Client: The target is a gamma-glutamylcyclotransferase AIG2-like domain-containing protein from Pseudomonadota.

Target sequence: MLYFAYGSNLNHFQMKRRCKDSVFLKKINLTNFKLTFRSKYRAADIEPKKNSIVPGALFEISKSDEKKLDVYEDYPVLYKKYYFTYYGKKVMTYTMTKKTLFAYPTERYLNVVKRGYKDCNLDNRILKKALKA

Starting minibinder: QTIDEVLRPFSPRLAAYLREMIAEARAIKASGAKAGVSLLDIVNEQVEAQPDPDPDPGDIDLAIRRLDKAGLLQQ

Predicted starting complex, target first:
Amino acid sequence: MLYFAYGSNLNHFQMKRRCKDSVFLKKINLTNFKLTFRSKYRAADIEPKKNSIVPGALFEISKSDEKKLDVYEDYPVLYKKYYFTYYGKKVMTYTMTKKTLFAYPTERYLNVVKRGYKDCNLDNRILKKALKA
Amino acid sequence: QTIDEVLRPFSPRLAAYLREMIAEARAIKASGAKAGVSLLDIVNEQVEAQPDPDPDPGDIDLAIRRLDKAGLLQQ
Repeated sequence: MLYFAYGSNLNHFQMKRRCKDSVFLKKINLTNFKLTFRSKYRAADIEPKKNSIVPGALFEISKSDEKKLDVYEDYPVLYKKYYFTYYGKKVMTYTMTKKTLFAYPTERYLNVVKRGYKDCNLDNRILKKALKA
Repeated sequence: QTIDEVLRPFSPRLAAYLREMIAEARAIKASGAKAGVSLLDIVNEQVEAQPDPDPDPGDIDLAIRRLDKAGLLQQ
């Protein structure tokens, strides 16, 4: 199945350790969403926003990988699933269940996300804008 | 559920490091310092101040979330 990552799962070392069957496919942008950070865990989230984009990565994952991700994301409590179509194919991503106010990430978490941007060759401008919420 | 039980899936080195960070955070909370700051936030502050040389920082975040979900970082 296709999975869209936009936060710490962009980090290829972390993603491969947690999802042993996972394969990085390509960078993509999710349109009409914006990137933010929220909850008491100060983790990445996305929400609808016209004319905004979220940089991210498309992965191929197994059903076993999805079950492991569900545990890591505390599904369905912290994150729920959102589905979109990419070139006629169904893609799954995680979005937070509660849209709490912006919370600046810890430097450790931010560094994991920044390394993921480097691993996936993503443009940092959207990330920099999201951190100024 | 205990700290040892929650941390069992992680490396013994990471578990020892996090036990130390939690113990320090609990002592800060018990002293009355940072009275308006949650134990979860104090643990994160200790981790930032005393970085683990372990090359997988994602396991630290996962372990902290699991400890908090288990109610072990409430205060």

Consultant: Every structure and binding outcome here is a computed prediction, not a laboratory measurement.

Client: Binder L62 rests against target Y72, while binder D68 salt-bridges target K40 and both packs against and hydrogen-bonds to Y41. Does predicted binding go down with L62->I + D68->L?

Consultant: Yes, sharply, and no reliable bound pose emerges. Leucine cannot replace aspartate's charge or hydrogen bonding, a plausible cause, though either mutation could be responsible. The starting design remains the incumbent, the best so far and the parent of the next mutant.

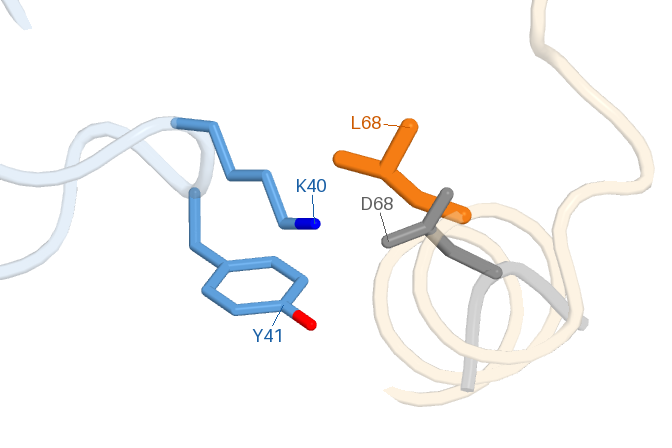
Binder D68->L beside target K40 and Y41, with the old side chain gray, the new one orange and target residues blue. Dashes in these pictures mark polar contacts in a single prediction; some don't hold up in repeat predictions, and the text doesn't count them.

Client: Binder L40 lies against target K40 and Y41, and binder D59 salt-bridges target R17. Is the predicted effect of L40->P + D59->P on affinity positive, negative or null?

Consultant: Strongly negative, with no convincing complex. Both prolines fall in helices, which they may distort, and an acidic partner for target R17 disappears.

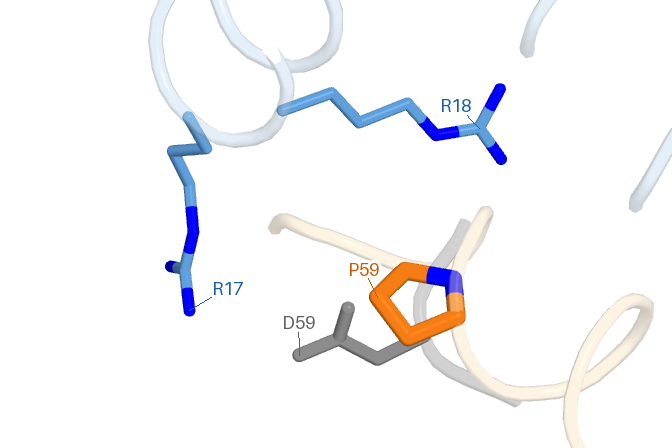
Binder D59->P near target R17 and R18.

Client: Binder A23 has no lasting target contact. Binder E48 nestles against target E107 and R108, hydrogen-bonds to their backbone and salt-bridges R108. Is A23->R + E48->I favourable or unfavourable for binding?

Consultant: Very unfavourable in the prediction, and the binder's placement becomes uncertain. Isoleucine offers neither charge nor side-chain hydrogen bonds, which probably matters, although A23->R may contribute.

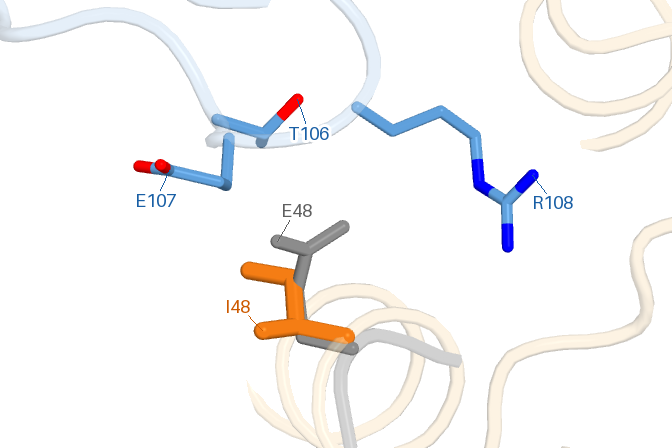
Binder E48->I near target T106, E107 and R108.

Client: Binder loop residue D56 touches and salt-bridges target R17, and binder G58 makes a backbone hydrogen bond to target R18. Characterise the outcome of D56->W + G58->E.

Consultant: Impaired predicted binding. Binder W56 finds no steady partner, E58 only grazes target R17, and binder D59 loses its salt bridge too. Binder P57 leaves target V112. New hydrogen bonds from binder E48 to target T106 and binder R65 to the target Y72 backbone apparently cannot compensate.

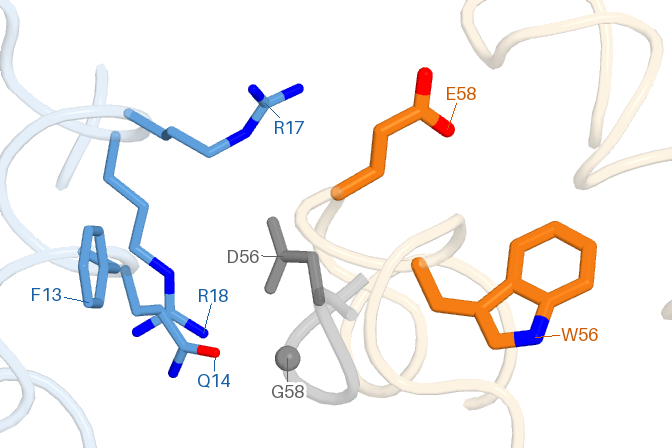
Binder D56->W + G58->E with target F13, Q14, R17 and R18.

Client: Binder N44 leans on target T106 and hydrogen-bonds to R108, while binder D56 and D68 pair with target R17 and K40. What does N44->S + D56->F + D68->P do to binding?

Consultant: It greatly impairs modelled binding, leaving no dependable pose. Removing those acids and putting proline in a helix could both hurt, but the effects cannot be separated.

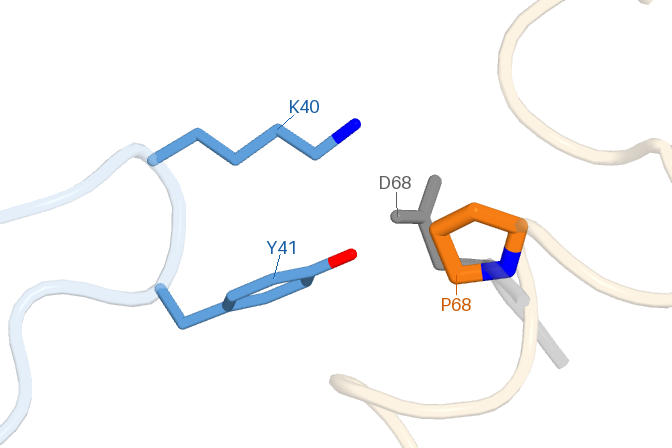
Binder D68->P beside target K40 and Y41.

Client: Binder L40 contacts target K40 and Y41, binder V47 contacts target R108, and binder P57 contacts target R108 and V112. Does binding fall with L40->E + V47->L + P57->Q?

Consultant: Yes, it is predicted to fall steeply, with no clear docking arrangement. These nonpolar contacts may tolerate added polarity or bulk poorly.

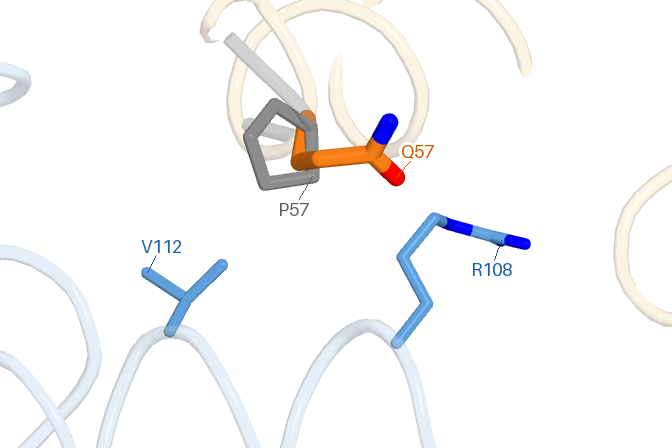
Binder P57->Q beside target R108 and V112.

Client: Binder N44 meets target T106 and R108, and binder R65 lies against target Y41. Is the effect of N44->Q + R65->I positive, negative or null?

Consultant: Negative for predicted affinity. Binder I65 still packs against target Y41, but binder Q44 merely brushes target T106 and loses the hydrogen bond to R108. The longer amide may fit poorly, though isoleucine could share the blame.

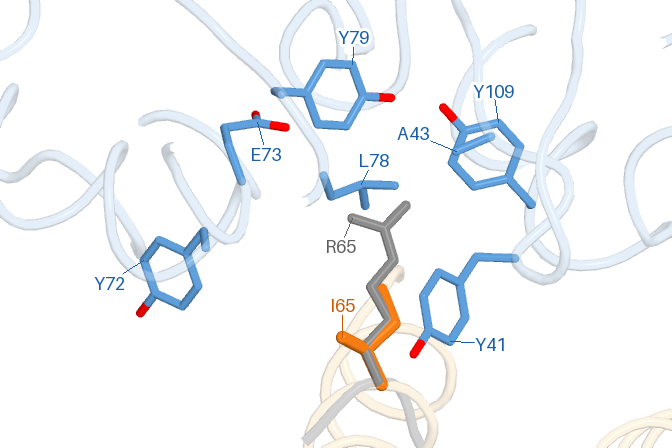
Binder R65->I amid target residues including Y41, Y72 and L78.

Client: Binder L40 and R65 both touch target Y41, with L40 also against target K40. Is L40->Q + R65->K favourable or unfavourable?

Consultant: Highly unfavourable for computed binding, and no trustworthy pose remains. Keeping a positive charge at binder position 65 is not enough here. The loss may reflect leucine's nonpolar surface, arginine's shape or both.

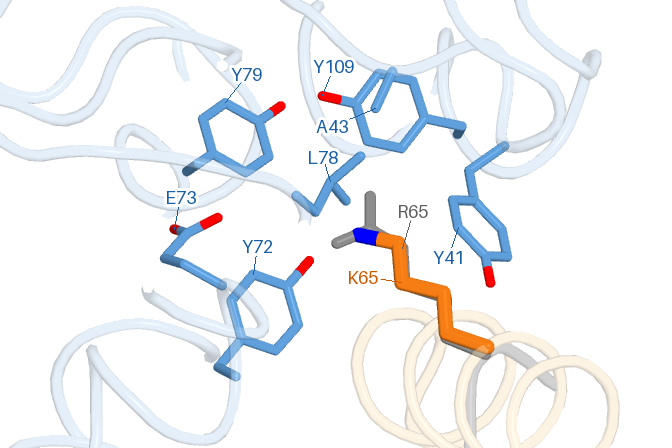
Binder R65->K amid target residues including Y41, Y72 and L78.

Client: Binder L39 makes no persistent target contact, while binder E48 engages target E107 and R108. Characterise the outcome of L39->A + E48->R.

Consultant: Severely impaired predicted binding, without a settled pose. The new arginine probably repels target R108, and trimming the leucine might loosen the binder's own fold.

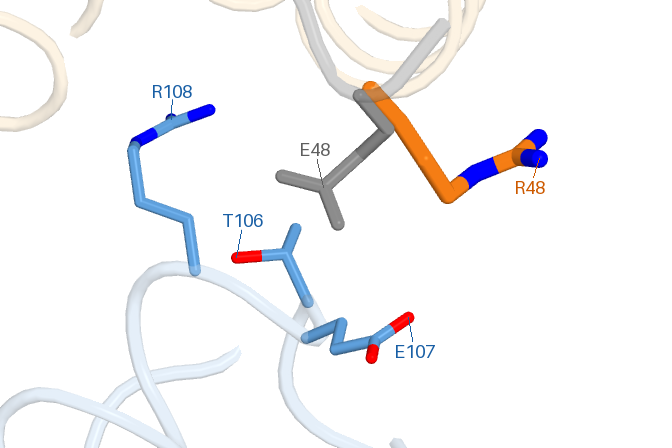
Binder E48->R near target T106, E107 and R108.

Client: With binder E48 paired to target R108 and binder R65 against target Y41, explain what E48->K + R65->L does.

Consultant: It is expected to weaken binding greatly, and the complex is poorly defined. Charge reversal beside target R108 is again a likely cause, though not an isolated one.

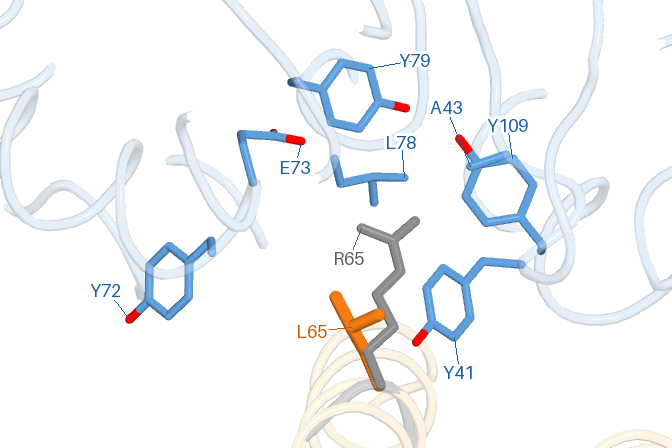
Binder R65->L, overlaid on the incumbent's pose, near target Y41, Y72 and L78.

Client: Binder E48 holds target E107 and R108, binder R66 skims target V71 and Y72, and binder Q74 has no steady contact. Does binding drop with E48->D + R66->N + Q74->E?

Consultant: No, predicted binding rises, and this mutant becomes the incumbent. Binder D48 packs less but keeps the salt bridge to target R108 and the hydrogen bond to the E107 backbone. Binder N66 and E74 make no lasting contact, while binder R65 gains a hydrogen bond to the target Y72 backbone. A more negative binder may suit this largely basic site, but no single mutation can take the credit.

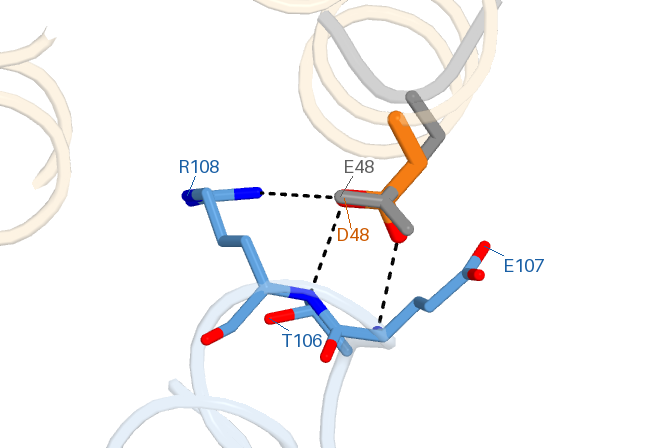
Binder E48->D near target T106, E107 and R108.

Client: Binder D56 and D59 salt-bridge target R17, and binder K69 touches and salt-bridges target D74. Is the effect of D56->H + D59->G + K69->F positive, negative or null?

Consultant: Strongly negative for modelled affinity, with no credible pose. Stripping complementary charges from separate parts of the interface is the likely reason.

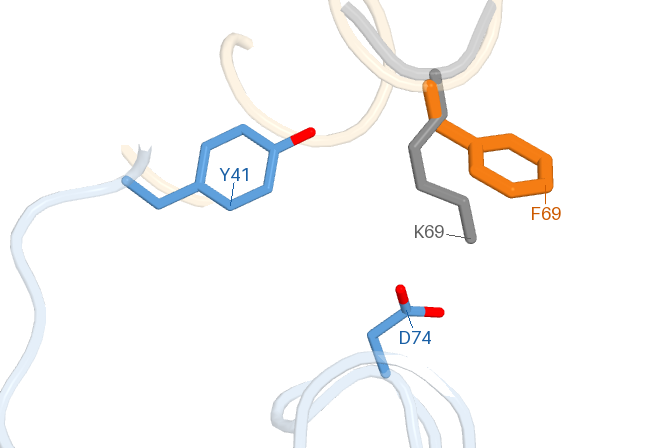
Binder K69->F, overlaid on the incumbent's pose, near target Y41 and D74.

Client: Binder A35, in a loop, and A49, in a helix, have no stable target contacts. Is A35->P + A49->R favourable or unfavourable?

Consultant: Neither; predicted binding is about the same, so the incumbent stays. Neither new residue engages the target, which may explain the indifference.

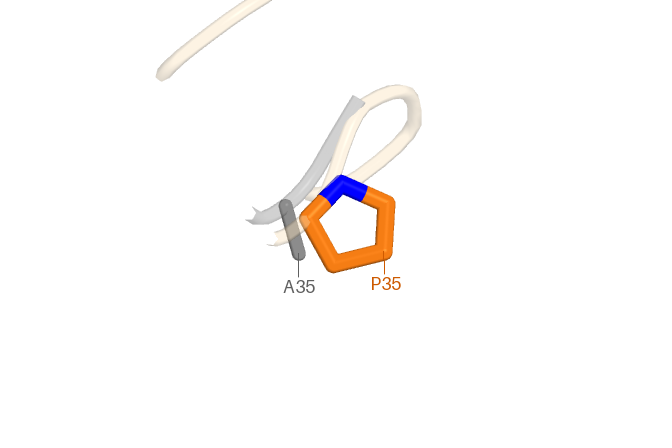
Binder A35->P, with no target residue close enough to draw.

Client: Binder D61 salt-bridges target R108, binder K69 pairs with target D74, and binder E74 has no regular partner. Characterise the outcome of D61->N + K69->R + E74->R.

Consultant: Greatly impaired predicted binding. Binder R69 preserves the pairing, binder R74 stays free, and binder R65 adds packing against target L78. However, binder N61 offers target R108 a hydrogen bond in place of a salt bridge. That change, the added net positive charge or both may be responsible.

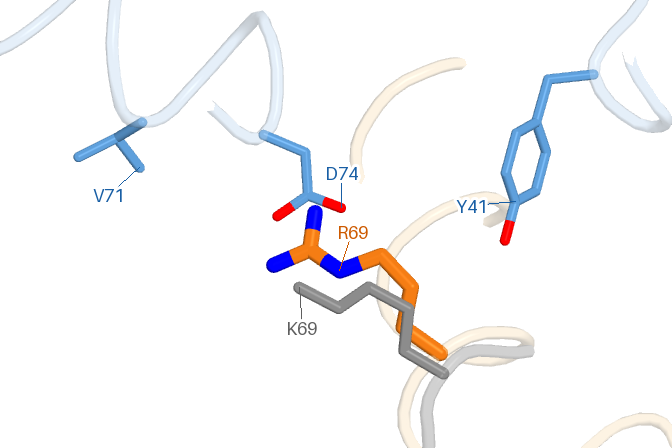
Binder K69->R near target Y41, V71 and D74.

Client: Binder loop residues A35 and P55 make no steady target contact. What does A35->P + P55->V do to binding?

Consultant: It greatly enhances predicted binding, making this mutant the incumbent. Neither new residue holds the target, but binder D56 gains a hydrogen bond to target Q14, and binder P57 regains packing against target R108. Replacing P55 may let its neighbours settle better. The neutral mutant containing A35->P fits that reading, though P55->V is not seen alone.

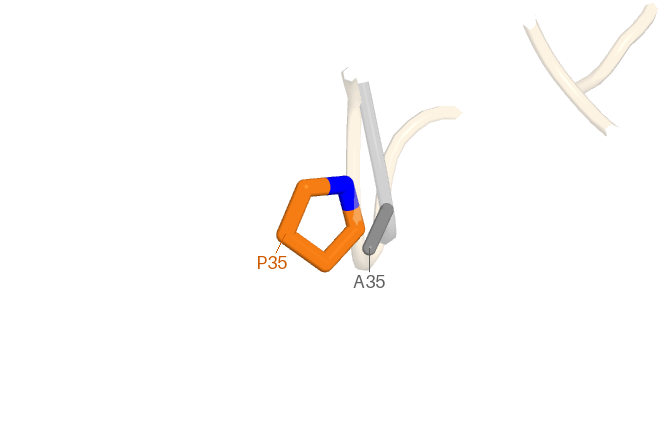
Binder A35->P, with no target residue near enough to show.

Client: Binder L40 sits against target K40 and Y41, and binder I60 against target R108. Does binding go down with L40->I + I60->A?

Consultant: No, it stays about level in the prediction, and the incumbent is kept. Binder I40 retains only target Y41, binder D68 adds packing against target K40, and binder A60 scarcely reaches target R108. A similar hydrophobe seems acceptable at position 40, and bulk at 60 appears dispensable in this combination.

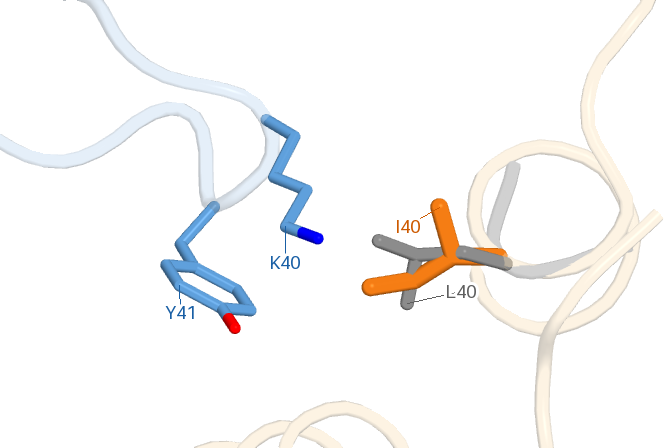
Binder L40->I beside target K40 and Y41.

Client: Binder L40 touches target K40 and Y41, and binder D48 engages target E107 and R108. Binder R65 lies on target Y41 and now hydrogen-bonds to the V71 and Y72 backbone. Is the effect of L40->K + D48->Y + R65->E positive, negative or null?

Consultant: Strongly negative for computed affinity, with no reliable pose. Plausibly the new lysine repels target K40, tyrosine forfeits the salt bridge, and glutamate cannot donate arginine's hydrogen bonds.

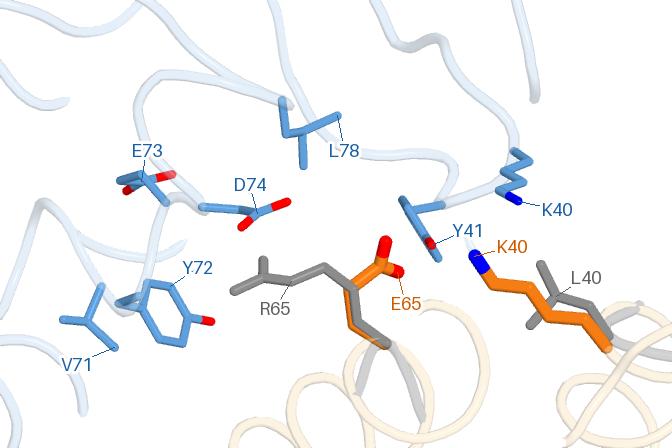
Binder R65->E + L40->K, overlaid on the incumbent's pose, near target K40, Y41, V71 and Y72.

Client: Which design is best overall?

Consultant: The one carrying A35->P + E48->D + P55->V + R66->N + Q74->E, which is predicted to bind far better than the start.

Final sequence: QTIDEVLRPFSPRLAAYLREMIAEARAIKASGAKPGVSLLDIVNEQVDAQPDPDVDPGDIDLAIRNLDKAGLLEQ

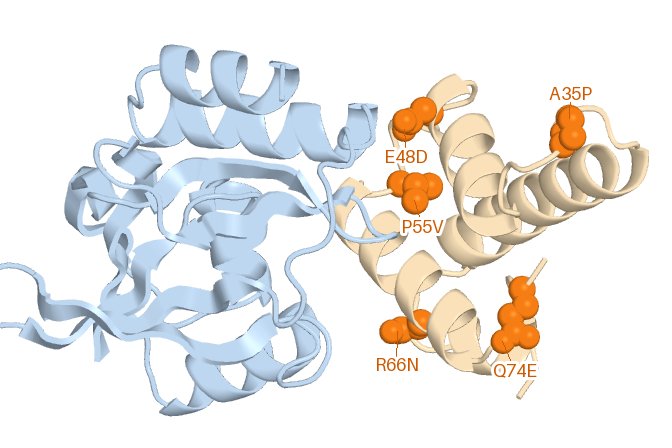
The whole final complex, with the target pale blue, the binder pale orange and side chains that differ from the start as orange spheres.

Client: What does this target want from a binder?

Consultant: The predictions favour acids facing its basic residues: binder D48 and D61 at target R108, binder D56 and D59 at target R17, binder D68 at target K40 and, in the final complex, binder D41 at target R42. Binder K69 supplies the opposite charge for target D74.

Around those pairs, they favour leucine or isoleucine at binder position 40 against target Y41, and arginine at 65 to reach both that ring and the target backbone. Binder N44 hydrogen-bonds to target R108, while nonpolar binder V47 and P57 pack against it. Residues outside the interface also appear to matter, with valine at binder position 55 favoured alongside proline at 35.

Because the mutations come in groups, individual preferences are inferences. Still, the predictions argue against removing interface acids, placing a positive or hydrophobic residue at binder position 48, making position 40 polar, or introducing proline at contact positions in the helices.